Client: The target is Peptidase S1 from Brevundimonas: MIKALFVASALQLTLAASVNAQEIGIEPIYGRVSLAAGGEHAVELKAGGLENIDVTELLPSCRGFVSRGPHFVVDYTAGEAPLVFLVHSKADTTLLVNFPNGSWACDDDSGLNGGDPGLVIFAAPSGQYDIWVGAKEEWATPDATLRITDSAVD

The starting binder is: RRRRFRGRRERRAVVVGRADPEIMREALAVVLGDDDDVDLPPNALPDDPDMPTIVSIETDDGVRRVEISVERTPDGPMYTFRLLN

Predicted starting complex, target first:
Amino acid sequence: MIKALFVASALQLTLAASVNAQEIGIEPIYGRVSLAAGGEHAVELKAGGLENIDVTELLPSCRGFVSRGPHFVVDYTAGEAPLVFLVHSKADTTLLVNFPNGSWACDDDSGLNGGDPGLVIFAAPSGQYDIWVGAKEEWATPDATLRITDSAVD
Amino acid sequence: RRRRFRGRRERRAVVVGRADPEIMREALAVVLGDDDDVDLPPNALPDDPDMPTIVSIETDDGVRRVEISVERTPDGPMYTFRLLN
Repeated sequence: MIKALFVASALQLTLAASVNAQEIGIEPIYGRVSLAAGGEHAVELKAGGLENIDVTELLPSCRGFVSRGPHFVVDYTAGEAPLVFLVHSKADTTLLVNFPNGSWACDDDSGLNGGDPGLVIFAAPSGQYDIWVGAKEEWATPDATLRITDSAVD
Repeated sequence: RRRRFRGRRERRAVVVGRADPEIMREALAVVLGDDDDVDLPPNALPDDPDMPTIVSIETDDGVRRVEISVERTPDGPMYTFRLLN
């Protein structure tokens, strides 16, 4: 799949979308998993990233400071349940997800009520999901747990 | 049937990749965090990515305000539901 053509630029003189990890084939920092119906997975990671990339520069409606490459990748096979991403951290974090069709979703609901970010995706397509767990504070790399499920999350 | 633990208020975005009424009802129930079975009001879905719609939903916990935004994708519109209160 050619997610890297997301920018549609054949010349690399200027890459306004240089934060799109799919363009350069960067491997996920904390690995990948195949997830199917009824599956779940949790991964311990450091949110943010040393590159301290401000997500708003690519996606004005999203927030957080992230690494260049994704923190994690899910190769998803859809079932009937929604696909759920949840982040838990003592620090304020953000969640950014790139869908198999190239679309983006994010949640920056951290900090206001003490809640952690999360995304619940109904009718989620099968394919590759790239996940960034951002830090709300510049240059921060706090500990976080990312949970991914395609089952009843109770 | 309860699918989630409601001990603490959790904020989350709910994304809908297909404008199916039953899926929309399920998404609304999840974003509200209650067992309410409420259809979206008519004309609640936005058609301009720059102009989200805010809907008011009466629940047992009072009036809840849900922001609905749209993004155009190669597979059609994708909606995101967010609880404002």

Consultant: All structures here, and all verdicts on whether binding rises, falls or holds, are computed rather than measured.

Client: The first step is I23V/E71M/D75G. Binder Ile23 rests on target Phe122, Glu71 grazes target Trp104, and Asp75 hydrogen-bonds to target Asn101. Is binding better afterward, or not?

Consultant: It's predicted to be worse. Val23 keeps its partner and Met71 only skims the target, while Gly75 loses the hydrogen bond and the binder shifts. That lost bond may contribute.

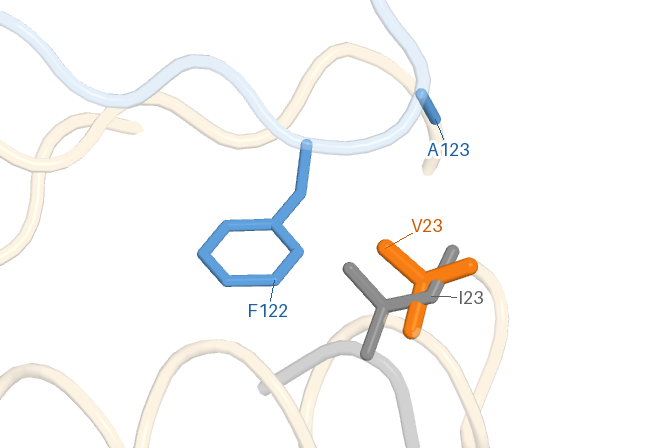
I23V beside target Phe122 and Ala123, with the old side chain gray, the new orange and target residues blue. Only one of the repeated predictions is pictured each time, with dashes for its possible hydrogen bonds; the discussion ignores those that don't recur across predictions.

Client: Binder Arg3 bonds to target Asp154 through the backbone, Val15 touches target Phe99 and Ile121, and Arg82 salt-bridges target Asp107. After R3L/V15R/R82M, is binding more or less avid?

Consultant: Far less avid, by prediction. Leu3 finds target Val84 and Arg15 retains its backbone pairing, but the salt bridge disappears. Losing it while putting charge into a greasy patch is probably costly.

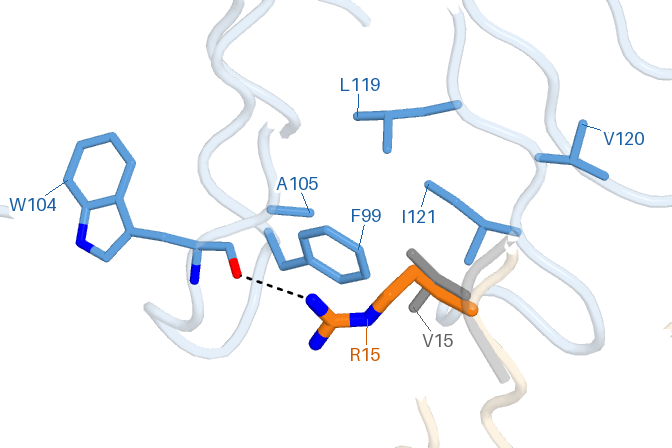
V15R near target Phe99, Trp104 and Ile121.

Client: Would you expect E10P/R11G/V55I to help engagement? Only binder Arg11 has a steady partner, target Asp109.

Consultant: No, predicted engagement is about the same, so the parent stays. Gly11 merely brushes the target, suggesting the arginine adds little in this arrangement.

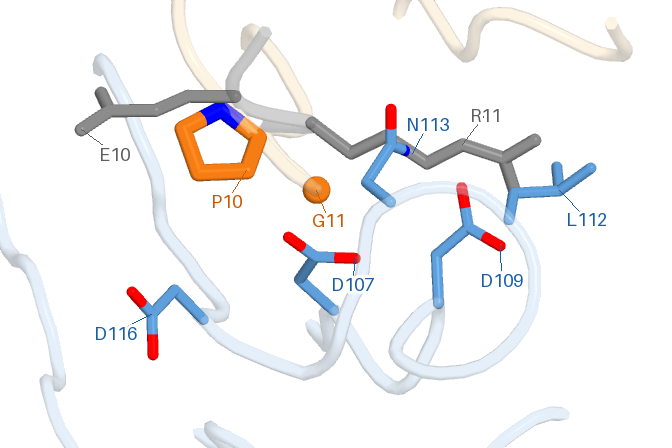
R11G and E10P near target Asp107, Asp109 and Asp116.

Client: R12G/A13I/V15M alters the binder's first strand, where Arg12 lies against target Leu86 and Val120, Ala13 against target Asp107, and Val15 against target Phe99 and Ile121. Is binding better?

Consultant: No, it's modelled as worse. Ile13 and Met15 both meet target Phe122, and backbone pairing passes to binder Gly12 and Val14. The strand apparently slips, and binder Arg18 leaves target Ala123.

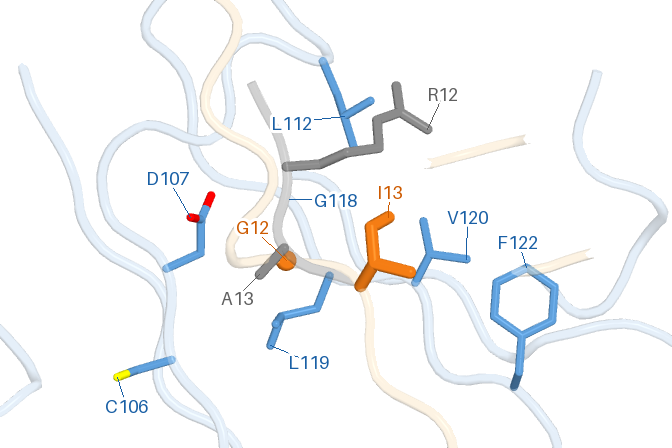
R12G and A13I near target Asp107, Val120 and Phe122.

Client: Binder Val15 sits on target Phe99 and Ile121, and Ala27, in the helix, on target Phe122. Does V15L/A27E make binding more or less avid?

Consultant: Far less, the prediction suggests. No reliable placement emerges, so there are no contacts to read. A larger, charged residue may fit poorly against that aromatic ring, though Leu15 could also be responsible.

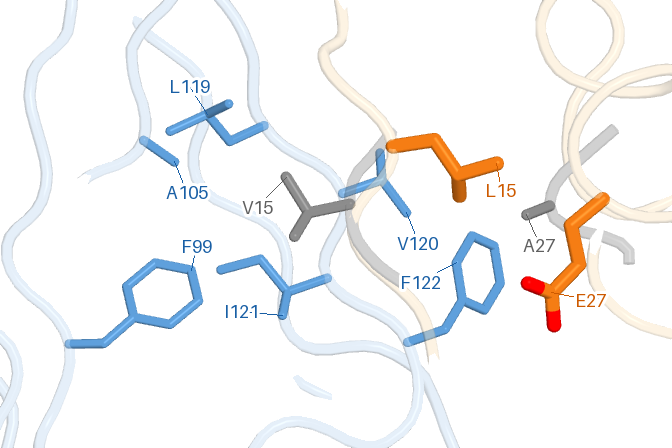
V15L and A27E with target Phe99, Ile121 and Phe122.

Client: Should N43G/E71Q help? Binder Asn43 has no regular target contact, and Glu71 grazes target Trp104.

Consultant: Yes, it's expected to help, and this becomes the parent. Gln71 hydrogen-bonds to the backbone of target Trp104, while Gly43 stays out of contact. An amide can donate a hydrogen bond where a carboxylate cannot, a plausible reason, although neither swap is tested alone.

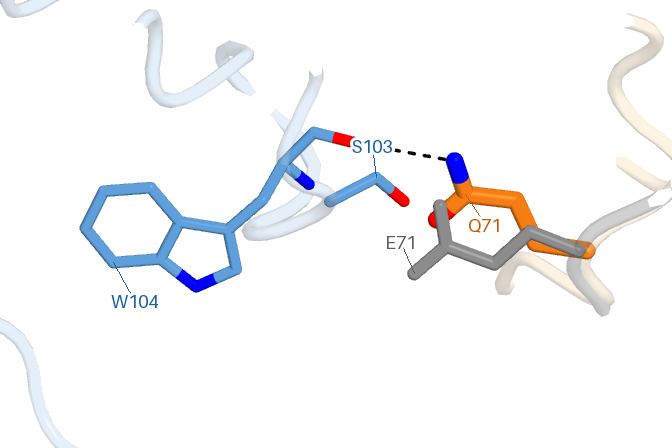
E71Q beside target Ser103 and Trp104.

Client: E10P/A19P/T53V changes three binder residues without steady target partners. Is binding better, or not?

Consultant: Better, yes, as modelled, and all three carry forward. Pro10 settles on target Leu86, Gly118 and Val120, while binder Arg12 moves from there to target Cys106 and Asp107. The strand pairing slides by one residue, with binder Val14 taking Val15's role. Proline may help by covering a nonpolar patch and stiffening the loop.

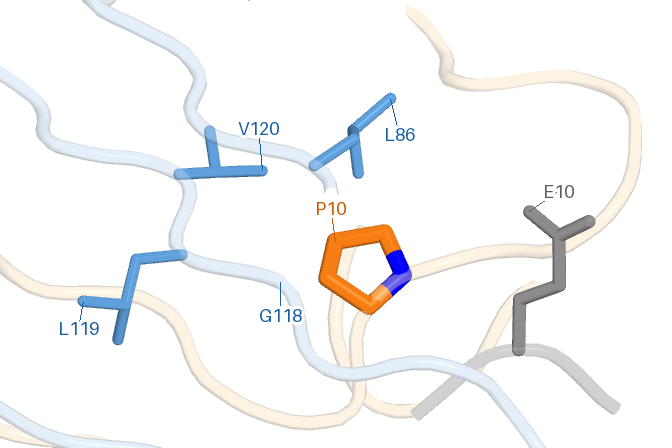
E10P near target Leu86, Gly118 and Val120, with the old binder laid onto the new pose.

Client: Binder Val14 now touches target Phe99 and Ile121, Pro74 meets target Asn101, and Leu83 skims target Leu112. More or less avid after V14Y/P74F/L83I?

Consultant: Much less avid, by prediction. Tyr14 keeps the backbone pairing but trades target Phe99 for Ala105 and Leu119. Phe74 retains its partner, and Ile83 has none. Tyrosine may be too bulky here, though the contacts don't settle it.

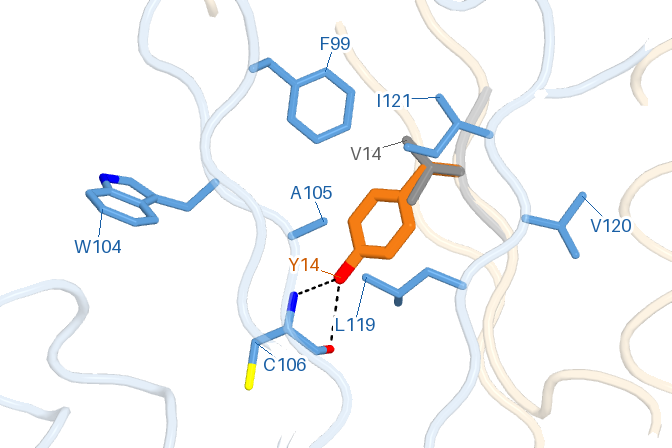
V14Y among target Phe99, Ala105, Leu119 and Ile121.

Client: Would R11H/V14S aid engagement? Binder Arg11 salt-bridges target Asp109, and Val14 covers target Phe99 and Ile121.

Consultant: No, it's expected to hinder engagement severely. The binder sits differently, with neither new residue holding the target. Serine lacks valine's greasy surface and preference for strands, which could undo the pairing.

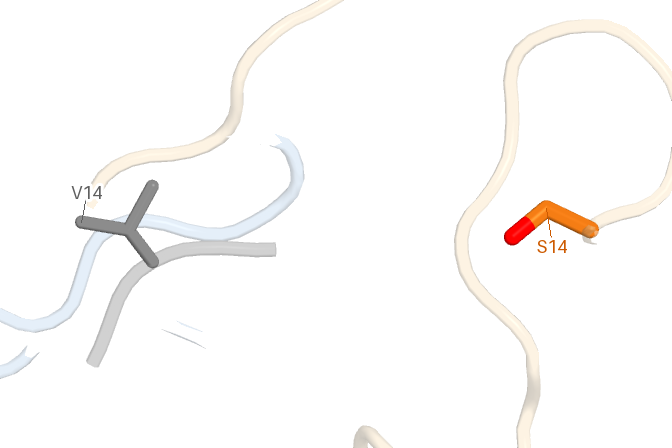
V14S with the old binder laid onto the new pose and no target residue close enough to draw.

Client: Binder Arg4 brushes the target's C-terminus, Val16 touches target Pro125, and Met78 touches target Phe99 and Ser103. Is binding better after R4E/V16Y/M78I?

Consultant: Not better; it's predicted to be about unchanged. Tyr16 adds target Phe99 and a hydrogen bond to target Asn101, but Ile78 loses target Ser103 and Glu4 makes no lasting contact. Gains and losses may cancel.

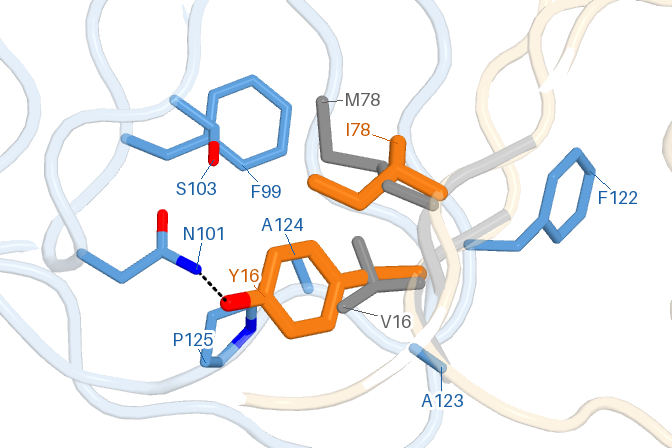
V16Y and M78I near target Phe99, Asn101 and Pro125.

Client: Is binding more or less avid with R8K/Q71A/L83E? Binder Arg8 meets target Asp116, Gln71 bonds to target Trp104, and Leu83 skims target Leu112.

Consultant: Apparently neither, in the model. Lys8 bonds to the backbone of target Gly114, while Ala71 and Glu83 lack partners. So the glutamine's bond seems dispensable, or else is compensated.

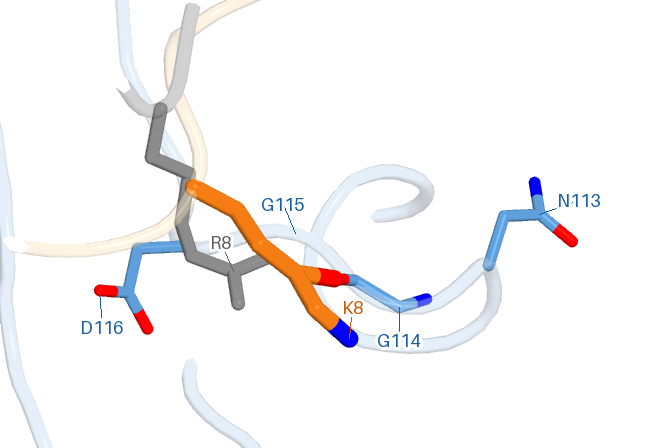
R8K near target Gly114 and Asp116.

Client: Would you expect R8M/R12Q/V16L to help? Binder Arg8 touches target Asp116, Arg12 salt-bridges target Asp107, and Val16 rests on target Pro125.

Consultant: No, computed engagement seems unaffected. Met8 reaches target Leu86, and Leu16 adds target Phe99 and Ala123. Gln12 hydrogen-bonds to target Asp107 and the Cys106 backbone, so a neutral donor may suffice there.

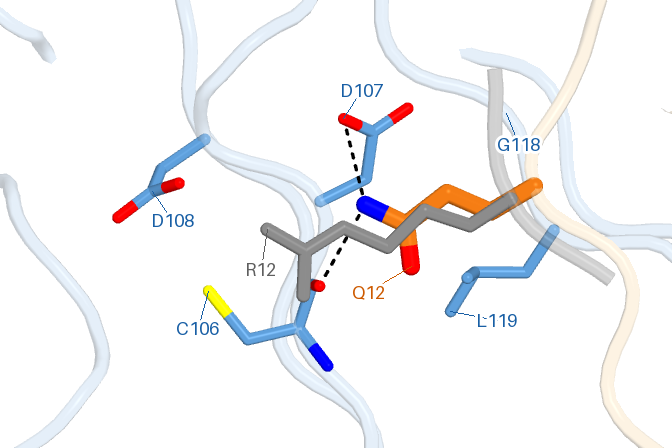
R12Q beside target Cys106 and Asp107.

Client: In R3Y/F5R/A13S, binder Arg3 starts without a partner, Phe5 lies on target Val84, and Ala13 grazes target Val120 and Phe122. Is binding better?

Consultant: No, the prediction is worse. Tyr3 and Arg5 hold nothing, Ser13 bonds to target Asp107, and binder Arg12 loses its bond to target Cys106. The new hydrogen bond may draw the strand into a poorer alignment.

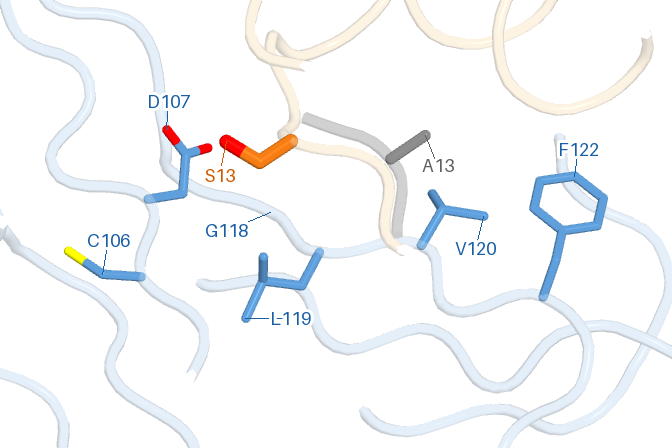
A13S near target Asp107, Gly118 and Val120.

Client: After R11A/P19A/V55I, does the binder hold more or less avidly? Of these, only Arg11 contacts the target, at Asp109 and Leu112.

Consultant: Less avidly, as computed. Ala11 loses both contacts, and binder Arg12 slips from target Cys106 and Asp107. The long side chain at 11 perhaps steadies this parent's alignment, though losing Pro19 could matter too.

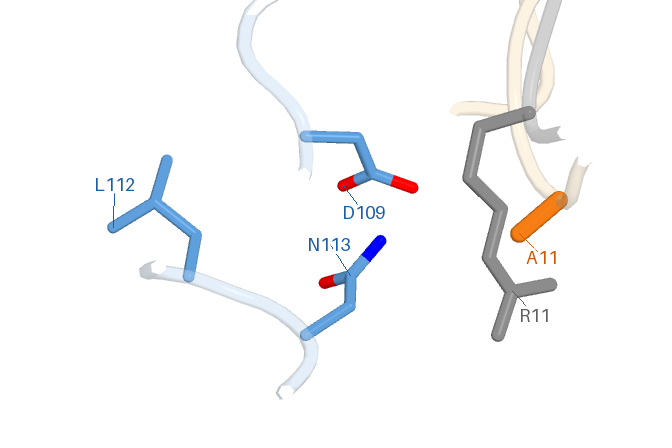
R11A near target Asp109 and Leu112.

Client: Should R11L/R18P/V31A help engagement? Binder Arg11 has that salt bridge to target Asp109, while Arg18 and Val31 have no steady partners.

Consultant: Yes, it's predicted to help, giving a new parent. Leu11 lies on target Leu86 and Val120, and binder Arg9 gains a bond to the backbone of target Asp116. Pro18 and Ala31 stay off the target. Burying leucine against nonpolar side chains plausibly outweighs an exposed salt bridge, but its share isn't isolated.

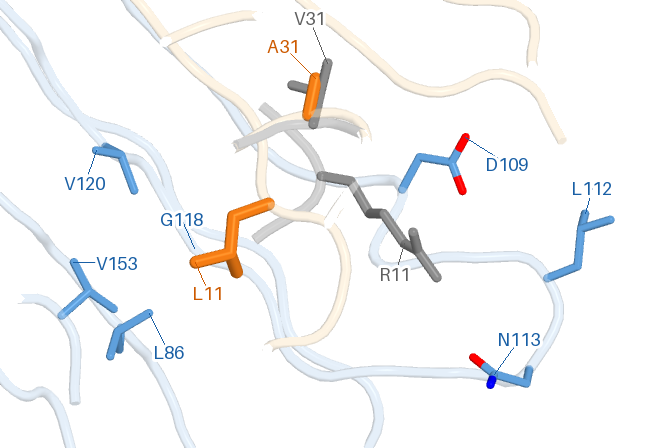
R11L and V31A with target Leu86, Asp109 and Val120.

Client: Is binding better after L11G/P19A, or not? Binder Leu11 covers target Leu86 and Val120, and Pro19 has no partner.

Consultant: It's modelled as worse. Gly11 only brushes target Asp107, the binder shifts, and its Arg9 releases target Asp116. Both swaps add flexibility, and glycine presumably cannot replace leucine's packing.

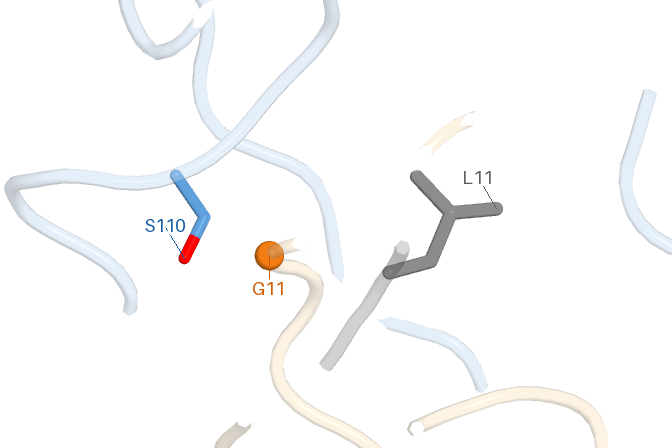
L11G near target Ser110, with the old binder laid onto the new pose.

Client: Binder Arg9 bonds to target Asp116, and Ile23 touches target Phe122. More or less avid with R9I/I23M?

Consultant: Neither; predicted binding looks unchanged, and the parent stays. Ile9 loses its hold, while Met23 keeps target Phe122 and adds Ala123. The loop's bond may be minor, or offset by that packing.

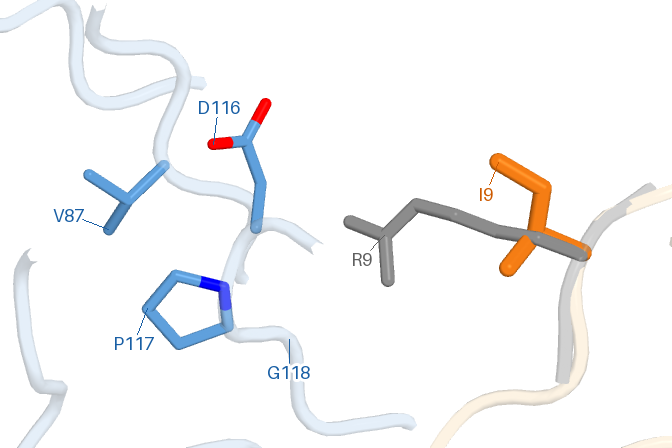
R9I near target Asp116 and Pro117.

Client: Would you expect G7A/L11A/V53T to help? Of these binder residues, only Leu11 engages the target, at Leu86 and Val120.

Consultant: No, it's expected to hinder engagement greatly. The binder shifts, and none of the new residues makes steady contact. Alanine is probably too short for that patch, and the other swaps may affect the binder's own shape.

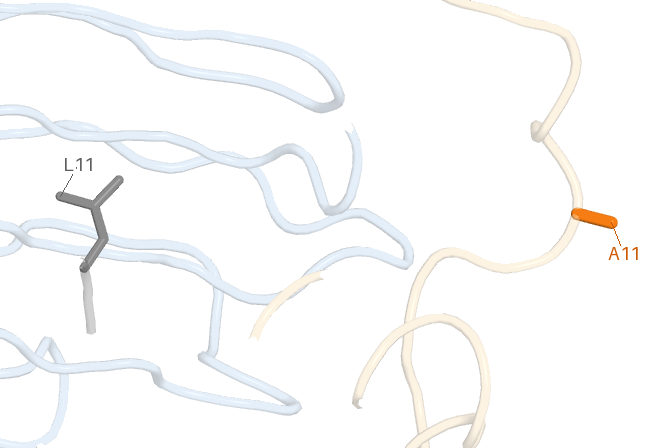
L11A with the old binder laid onto the new pose and no target residue close enough to draw.

Client: Which design comes out best overall?

Consultant: The one carrying N43G/E71Q, E10P/A19P/T53V and R11L/R18P/V31A. It has a confidently modelled interface and is predicted to bind far better than the start: RRRRFRGRRPLRAVVVGPPDPEIMREALAVALGDDDDVDLPPGALPDDPDMPVIVSIETDDGVRRVEISVQRTPDGPMYTFRLLN

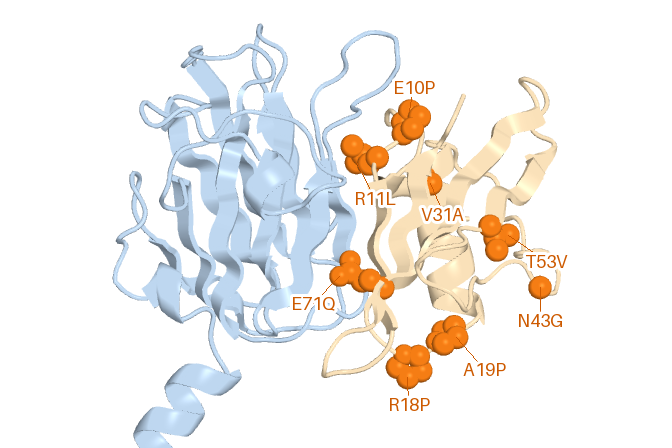
The whole final complex, target pale blue and binder pale orange, with side chains that differ from the start as orange spheres.

Client: What does this target want from a binder?

Consultant: The predictions favor a strand that pairs with the backbone of target Val120 and Phe122, here through binder positions 12, 14 and 16. Position 12 suits a hydrogen-bond donor, arginine or glutamine, facing target Cys106 and Asp107. Position 14 suits a compact hydrophobe like valine against target Ile121, while 16 tolerates larger residues near target Phe99 and Pro125.

They also favor leucine at 11 over target Leu86 and Val120, and nonpolar cover for target Phe122 from binder Val15, Ile23, Ala27 and Val30. Outlying hydrogen bonds from binder Arg9 and Gln71 look replaceable.

Since the swaps come in groups, the warnings are inferences: avoid tyrosine or serine at 14, glycine or alanine at 11 in this alignment, and charge at 15 or 27, where the binder meets the target's aromatic rings.